The target was pseudoazurin, a bacterial copper protein that carries electrons: MAVAAVLAAFTGSAFAADFEVRMLNKGSEGVMVFEPAFVKVNPGDSVTFVPTDKGHNVETIKDMIPDGASAFKSKMNETYKVTFDVPGVYGVKCTPHVGMGMVAAVVVGDAPANVEKVKAVKLPRRRGSSTPRSPWPSNRIGRTQNQ

The starting binder was a nanobody (VHH) of 126 residues: EVQLQASGGGLVQAGGSLRLSCAASGRTVGIFPMAWFRQAPGKEREFVTAIELIFGFTSYTDSVKGRFTISRDNAKNTVYLEMNSLKPEDTAVYYCATDLPHFFTVDFGADEVDYWGQGTQVTVSS

Structure prediction before any mutation:
């Protein structure tokens, strides 16, 4: 459609977007989750982290933010909006629930420079596991990562 | 730009196994979620499985749970689909996909996919 093509030509200059990530006791991916657990955004976009269930916050994971970006940590139960200006991968956790795999990624831009640094980070392992940790429960209780 | 090359399809008897590969090249490989879809003759392309490449989250459609396993080799920029206990209803062209804008659910529609690879035919004889 000619109208759609014209709108696409202006999208990059028009406005910043905001994306919602919910913090849940139970989501489609299991218990104690960010939903979605991955969001791609452009520089200048924002993510609003919403404690849909109580008992959650959002905090950057050490060594999982790009150089030049500021770490952040919300208060418990705080709706928390972050504007992402520095391109890169941002790993975040819920502070009390990182051991249960409550993590998410925000990828800012198309060519983040800190991918290899992010992949090298070791997250807390669940009870006695010797394999790389999945952010979801390794001993499923009738659920997979994505029902 | 991203390019995807799916391979490993073939003819196999029911109960057999196949391993599909999807090699990715271009920008930003190894960070965006990757998925497998399949399309049987006369049907719409349907979601099969996906993997999130930062933390390793996986998802599967119900009909393949316990039989199919998605995995990754980031050093080779390749995602694999191990298909075991194959059934005639698994017969389809299998497509890999990437650059999904989010990851949380199993029921991605094909219209949510930004990049498709070439398909590879899987035929399961009874």
């Amino acid at each position: 459609m000619a109208v759609a093509a014209v709108l696409a030509a202006f999208t990059g200059s028009a406005f910043a977007a905001d994306f919602e990530v919910r913090m849940l006791n139970k989501g489609s991916e299991g218990v104690m989750v960010f939903e979605p657990a991955f969001v791609k955004v452009n520089p200048g976009d924002s993510v609003t982290f919403v404690p849909t269930d109580k008992g959650h916050n959002v905090e950057t994971i050490k060594d999982m933010i790009p150089d030049g970006a500021s770490a952040f940590k919300s208060k418990m139960n705080e709706t928390y909006k972050v504007t992402f200006d520095v391109p890169g991968v941002y790993g975040v956790k819920c502070t009390p629930h990182v051991g249960m795999g409550m993590v998410a990624a925000v990828v800012v831009g198309d060519a983040p420079a800190n991918v290899e640094k992010v992949k090298a980070v070791k997250l807390p392992r669940r009870r006695g596991s010797s394999t790389p940790r999945s952010p979801w429960p390794s001993n499923r209780i009738g659920r997979t990562q994505n029902q | 730009e991203v390019q995807l090359q799916a391979s490993g399809g073939g003819l196999v008897q029911a109960g057999g196994s196949l391993r599909l590969s999807c090699a990715a090249s271009g920008r930003t490989v190894g960070i965006f979620p990757m998925a497998w879809f399949r399309q049987a003759p006369g049907k719409e392309r349907e979601f099969v499985t996906a993997i999130e490449l930062i933390f390793g989250f996986t998802s599967y459609t119900d009909s393949v749970k316990g039989r199919f396993t998605i995995s990754r080799d980031n050093a080779k920029n390749t995602v694999y689909l191990e298909m075991n206990s194959l059934k005639p209803e698994d017969t389809a062209v299998y497509y890999c996909a990437t650059d999904l804008p989010h990851f949380f659910t199993v029921d991605f529609g094909a219209d949510e996919v930004d990049y498709w690879g070439q398909g590879t035919q899987v035929t399961v004889s009874s």

The site centred on a largely hydrophobic stretch of the target's strands, including Phe38, Val103, Ala105 and Val107, with Lys40 and the loop residue Glu29 providing charged groups. All three of the nanobody's binding loops (CDRs) reached it. Residues are numbered sequentially along each chain, not by an antibody scheme.

Every structure and binding outcome here was predicted, and none was measured. Each mutant was built from, and compared with, the best design so far, called the parent.

## Mutant 1: position 58

Thr58 to Ser altered a CDR2 residue that only grazed target Gln145 and Asn146. Computed binding went down sharply, and the mutant could not be placed reliably on the target. Such marginal contacts do not explain so large a loss.

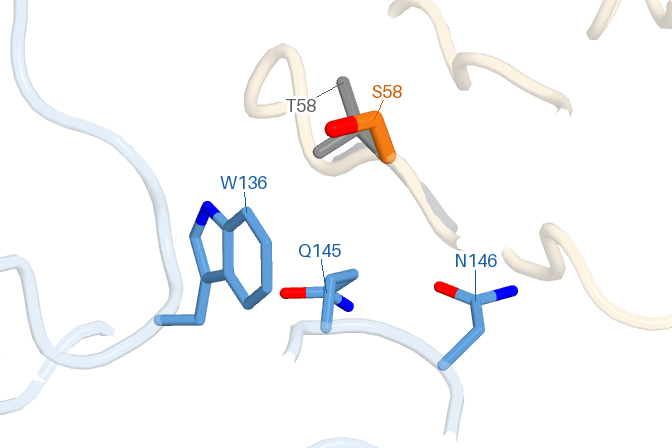
Thr58 to Ser is overlaid on the parent's pose, with the old side chain gray, the new one orange, and target Trp136, Gln145 and Asn146 blue. Here and below, any dashes link polar atoms that lie close in one sampled model; some don't hold up in repeat predictions, and the text doesn't count them.

## Mutant 2: position 30

In CDR1, Gly30 to Val replaced a residue whose backbone hydrogen-bonded to target Lys119. The mutant scored far below the parent and had no dependable pose. A β-branched side chain may have restricted the loop's backbone unfavourably.

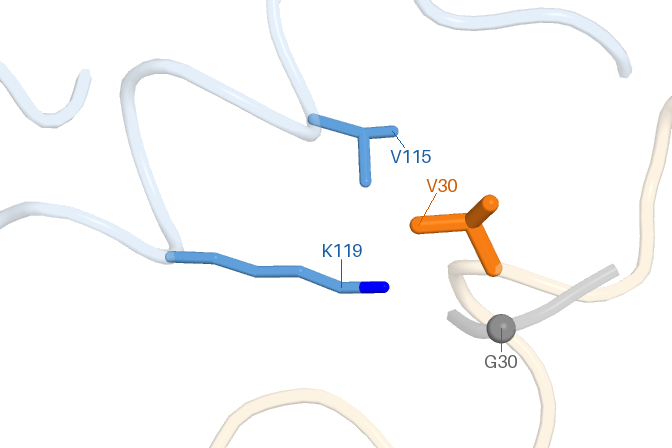
Gly30 to Val is shown on the parent's pose beside target Val115 and Lys119.

## Mutant 3: positions 32, 55 and 99

Phe32 to Arg, Phe55 to Leu and Asp99 to Asn came together. Phe32 had rested against target Phe38, Lys40 and Val107, Phe55 had filled a hydrophobic patch including Met64, Val103 and Leu123, and Asp99 had formed a salt bridge with Lys40.

The modelled interface deteriorated severely, leaving the pose uncertain. Lost aromatic packing and a less favourable charge near Lys40 are both plausible causes, but no edit can be singled out.

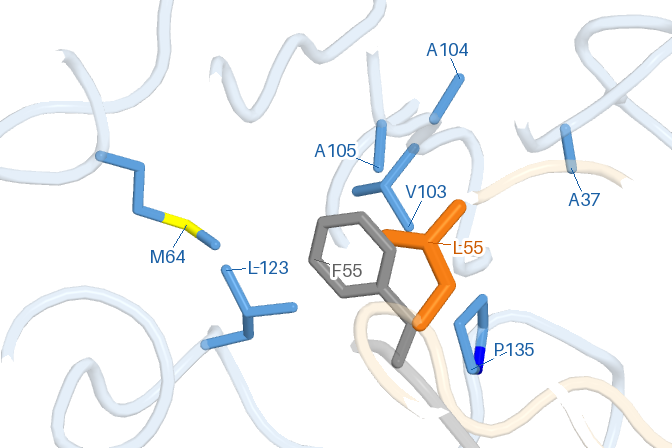
Phe55 to Leu is shown on the parent's pose among target Met64, Val103 and Leu123.

## Mutant 4: position 102

His102 to Pro changed a CDR3 residue lying against target Pro36. Computed binding fell steeply, and no convincing pose emerged. Proline may have distorted the flanking binder residues, Pro101 and Phe103, which both hydrogen-bonded to the target's backbone.

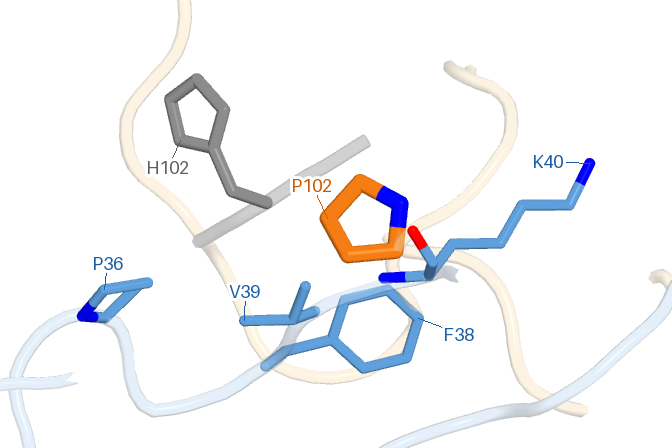
His102 to Pro appears on the parent's pose near target Pro36, Phe38 and Lys40.

## Mutant 5: positions 31, 55 and 59

This mutant combined Ile31 to Leu, Phe55 to Val and Ser59 to Thr. Ile31 had touched target Pro112 and Val115, Phe55 had occupied the hydrophobic patch, and Ser59 had no stable partner. The combination scored far below the parent, with no reliable placement. Valine may have underfilled the patch, although its effect was not isolated.

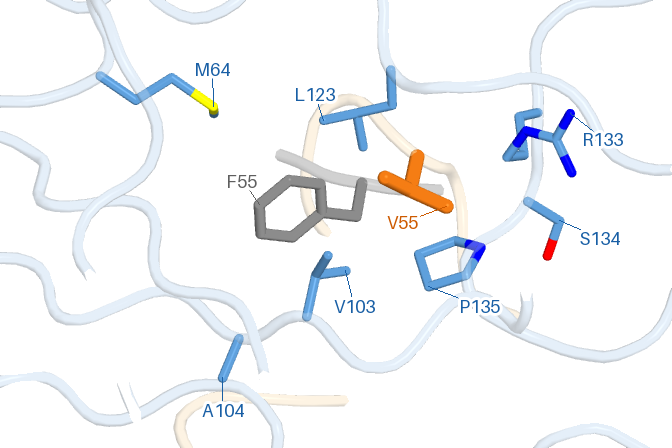
Phe55 to Val is overlaid on the parent's pose with target Met64, Val103 and Leu123.

## Mutant 6: position 58

Thr58 to Ile put a larger, nonpolar residue where threonine had brushed target Gln145 and Asn146. The modelled interface deteriorated greatly, and the pose was unresolved. Since serine had kept the hydroxyl and isoleucine kept the branching, CDR2 may have needed both for its shape.

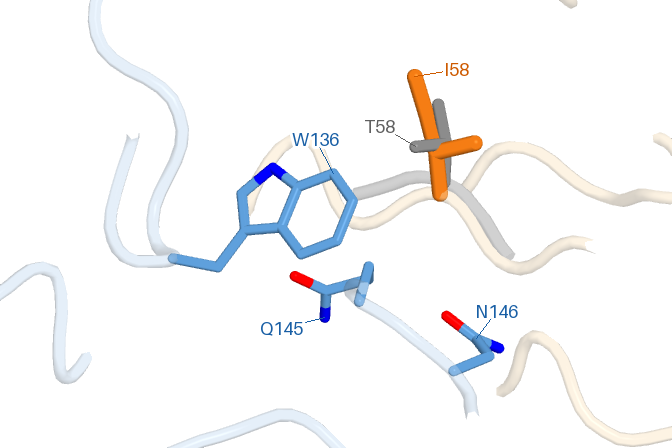
Thr58 to Ile appears on the parent's pose near target Trp136, Gln145 and Asn146.

## Mutant 7: positions 31, 57 and 104

The edits were Ile31 to Leu, Phe57 to Glu and Phe104 to Leu. Ile31 had met target Pro112 and Val115, and Phe57 had covered Ala37, Val103 and Gln145. Phe104 had leaned on target Glu29 and made a backbone hydrogen bond to Ser28.

Computed binding went down. In a different pose, Leu31 met target Val103 and Ala104, Glu57 formed a salt bridge with Lys119, and Leu104 touched Val118 and Lys119. These contacts apparently did not compensate for the original arrangement.

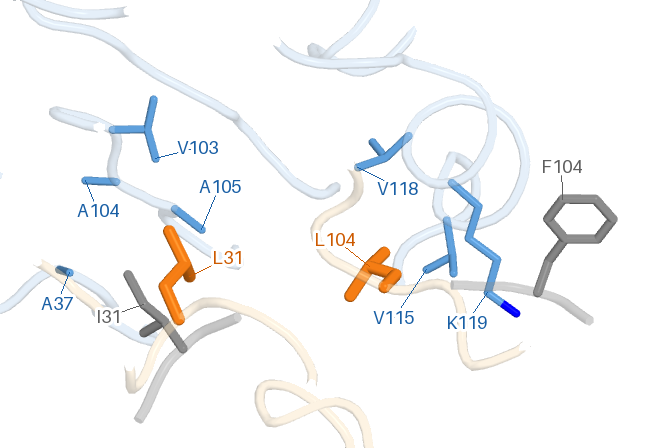
Phe104 to Leu and Ile31 to Leu are shown with the parent laid onto the new pose, near target Val103, Ala104, Val118 and Lys119.

## Mutant 8: position 103

Phe103 to Tyr added a hydroxyl to a CDR3 residue whose backbone paired with that of target Ala37 and Phe38. The mutant scored far below the parent and lacked a trustworthy pose. The backbone contacts do not explain this, though the hydroxyl may have been hard to accommodate.

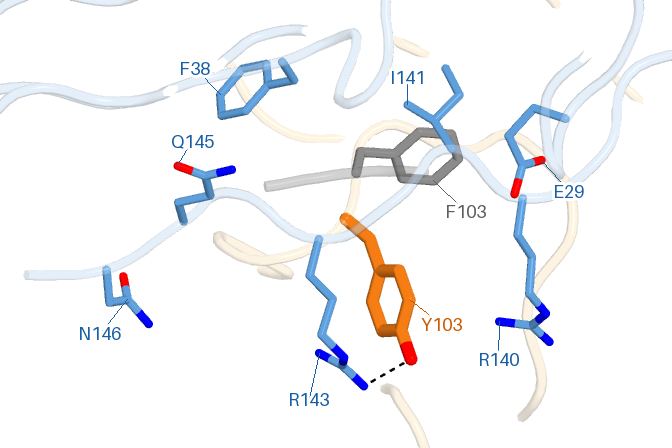
Phe103 to Tyr is shown with target Glu29, Phe38 and Ile141.

## Mutant 9: position 106

Val106 to Pro changed a CDR3 residue with no persistent target contact. The modelled interface improved, and this mutant became the parent. The pose shifted, with Pro106 grazing target Ser28 and Glu35 and binder Ile54 gaining contact with target Val89. Proline probably acted by shaping the loop, given how little it touched.

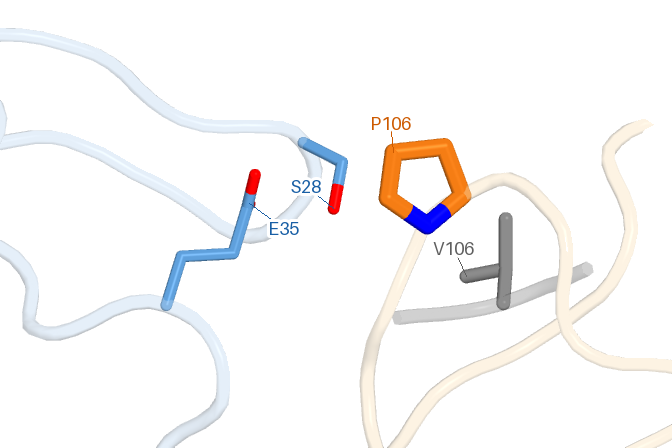
Val106 to Pro is shown with the previous binder laid onto the new pose, beside target Ser28 and Glu35.

## Mutant 10: position 101

Pro101 to Glu introduced an acid where CDR3 bonded, backbone to backbone, with target Lys40. Computed binding dropped heavily, and no pose was convincing. Proline's rigidity may have mattered more than any attraction to the lysine.

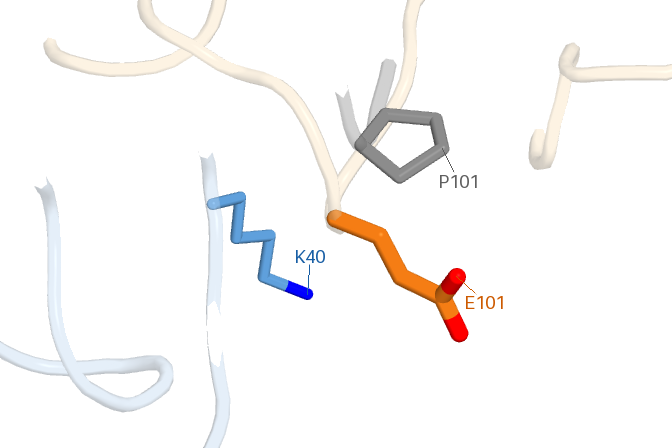
Pro101 to Glu is overlaid on the parent's pose beside target Lys40.

## Mutant 11: position 59

Ser59 to Pro replaced a CDR2 residue that, in the current parent, hydrogen-bonded to target Glu29. The mutant scored below the parent. In a shifted pose, Pro59 only brushed Glu29, while binder Phe57 gained contact with target Trp136. Losing the hydrogen bond was a likely cost.

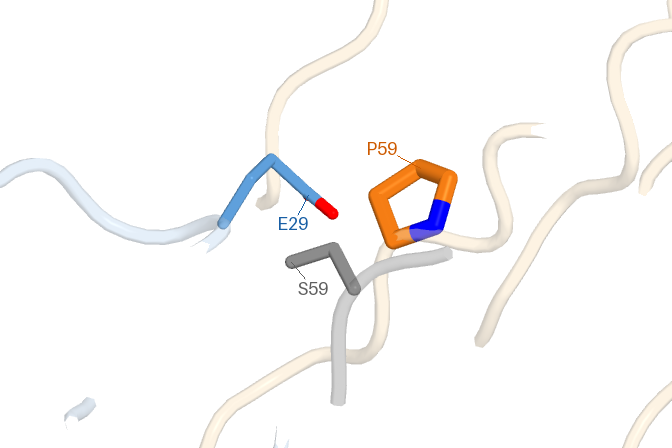
Ser59 to Pro is shown beside target Glu29.

## Mutant 12: positions 30, 102 and 104

Gly30 to Asp, His102 to Lys and Phe104 to Tyr were made together. Gly30 had lightly touched target Val115 and Lys119, His102 had rested on Pro36, and Phe104 had skimmed Ser28 and Glu35 through Ala37.

Computed binding went up, and all three edits were carried forward. Lys102 still lay against Pro36, whereas Asp30 and Tyr104 had no steady partners. The pose shifted, parting binder Ile54 from target Val89 and binder Arg72 from target Lys119. Less repulsion between the latter pair may have helped, but no single edit can be credited.

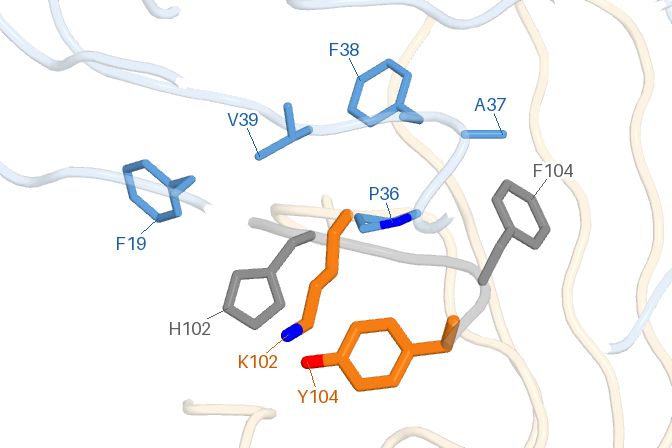
Phe104 to Tyr and His102 to Lys are shown near target Pro36, Ala37 and Phe38.

## Mutant 13: position 59

Ser59 to Asn exchanged a hydroxyl for an amide where serine both touched and hydrogen-bonded to target Glu29. The modelled interface deteriorated. The pose moved and Asn59 held no lasting contact, suggesting that a hydrogen-bond donor here also needed suitable geometry.

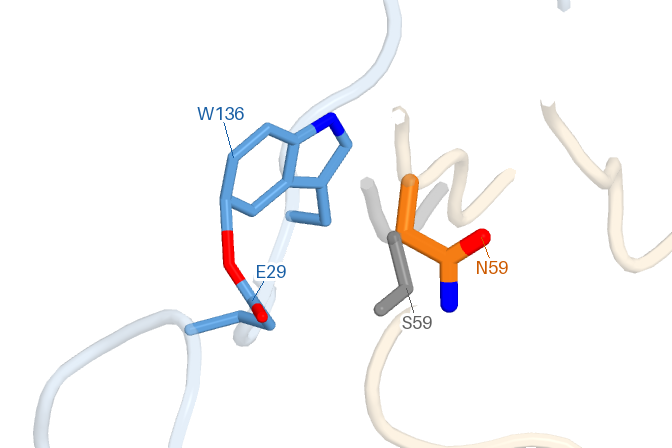
Ser59 to Asn is shown with target Glu29 and Trp136.

## Mutant 14: position 55

Phe55 to Met replaced the CDR2 ring seated among target Ile61, Met64, Val103, Ala104, Ala105 and Leu123. The mutant scored far below the parent. Met55 retained only Met64, Ala104 and Ala105. As the pose shifted, binder Ile31 and Phe32 lost target Val107, Phe32 also lost Phe38, and like charges drew together. A flexible chain probably could not fill the patch as the ring had.

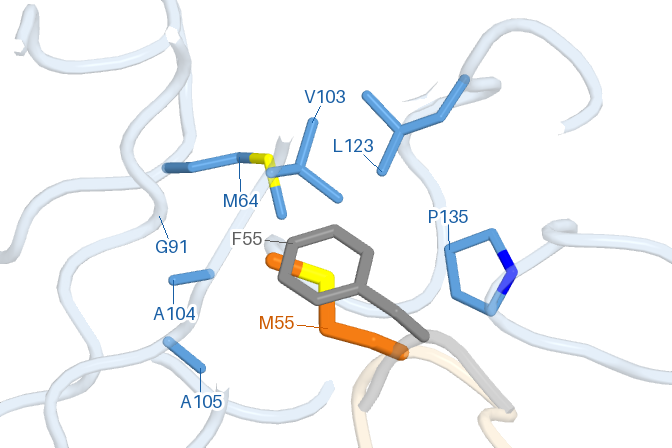
Phe55 to Met is shown among target Met64, Val103, Ala104, Ala105 and Leu123.

## Mutant 15: position 57

Phe57 to Arg placed a charge where CDR2 had covered target Ala37 and Val103. Computed binding went down sharply. In a shifted pose, Arg57 hydrogen-bonded to the backbone of target Gly101 and Val103, apparently a poor exchange for aromatic packing on a nonpolar surface.

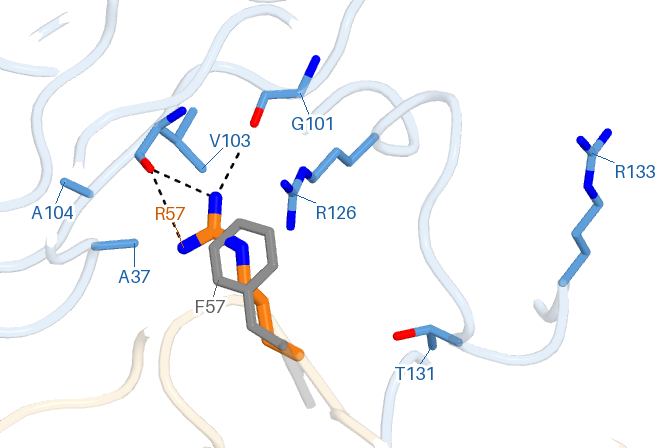
Phe57 to Arg is shown with target Ala37, Gly101 and Val103.

## Mutant 16: position 59

Ser59 to His put an imidazole in place of the serine bonded to target Glu29. The mutant scored above the parent and replaced it. His59 kept the hydrogen bond and lay against both Ser28 and Glu29. With the accompanying shift, binder Phe103 reached target Glu29 and binder Tyr104 reached Ser28. Histidine likely helped by adding contact surface while preserving the polar interaction.

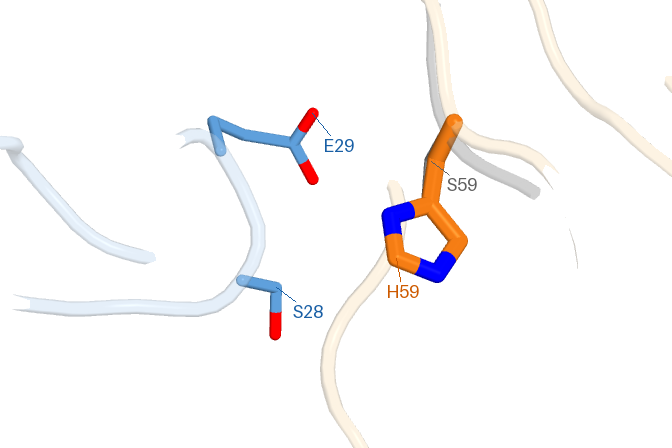
Ser59 to His is shown beside target Ser28 and Glu29.

## Mutant 17: position 57

Phe57 to Leu substituted a smaller hydrophobic side chain for the ring on target Ala37 and Val103. The modelled interface deteriorated severely. Leu57 scarcely reached either residue in the shifted pose, although binder Phe103 gained contact with Ala37. Hydrophobicity alone seemed insufficient without the ring's size and shape.

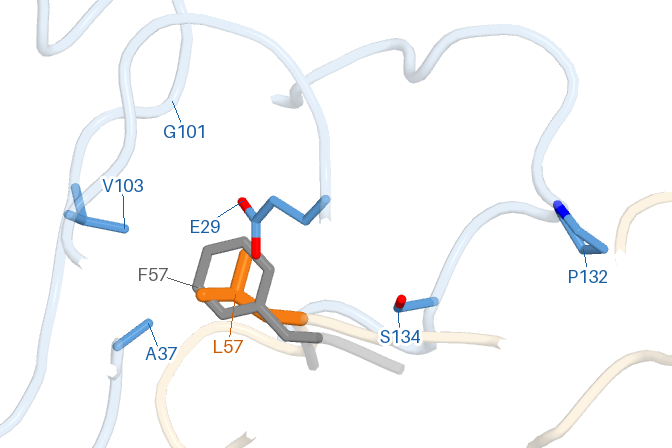
Phe57 to Leu is shown with target Ala37, Gly101 and Val103.

## The resulting design

The best design overall was mutant 16: EVQLQASGGGLVQAGGSLRLSCAASGRTVDIFPMAWFRQAPGKEREFVTAIELIFGFTHYTDSVKGRFTISRDNAKNTVYLEMNSLKPEDTAVYYCATDLPKFYTPDFGADEVDYWGQGTQVTVSS

It carried Gly30 to Asp, Ser59 to His, His102 to Lys, Phe104 to Tyr and Val106 to Pro. It scored far above the starting nanobody, and its interface was predicted with confidence.

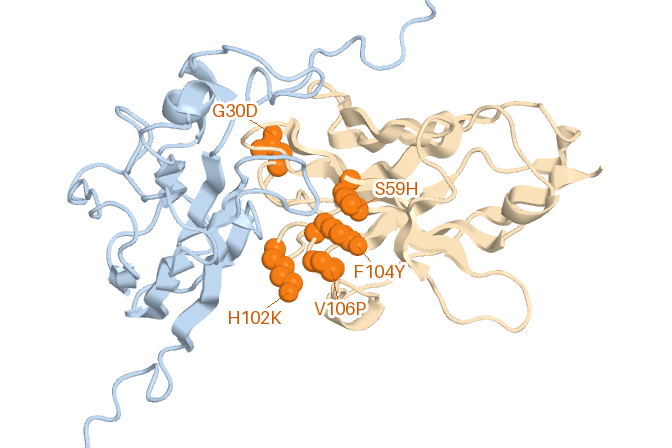
The final complex is shown with the target pale blue, the binder pale orange and the side chains that differ from the start as orange spheres.

The predictions favoured a binder with aromatic side chains over the target's hydrophobic strands: Phe55 in the patch around Met64, Val103 and Leu123, and Phe57 on Ala37 and Val103. Binder Ile31 and Phe32 extended this packing around target Val107, though neither was edited alone. In CDR3, Pro101 and Phe103 bonded to the target's backbone at Lys40 and Phe38, and neither tolerated the replacement tried.

Predicted gains came from the margins of this core: proline at binder position 106, a histidine at 59 that both packed and hydrogen-bonded against target Glu29, and Asp30, Lys102 and Tyr104 as a set. The predictions argued against aliphatic or charged replacements for the CDR2 phenylalanines, valine at 30, proline at 59 or 102, and asparagine at 59. Even the conservative Thr58 to Ser and Phe103 to Tyr were strongly disfavoured in the starting design.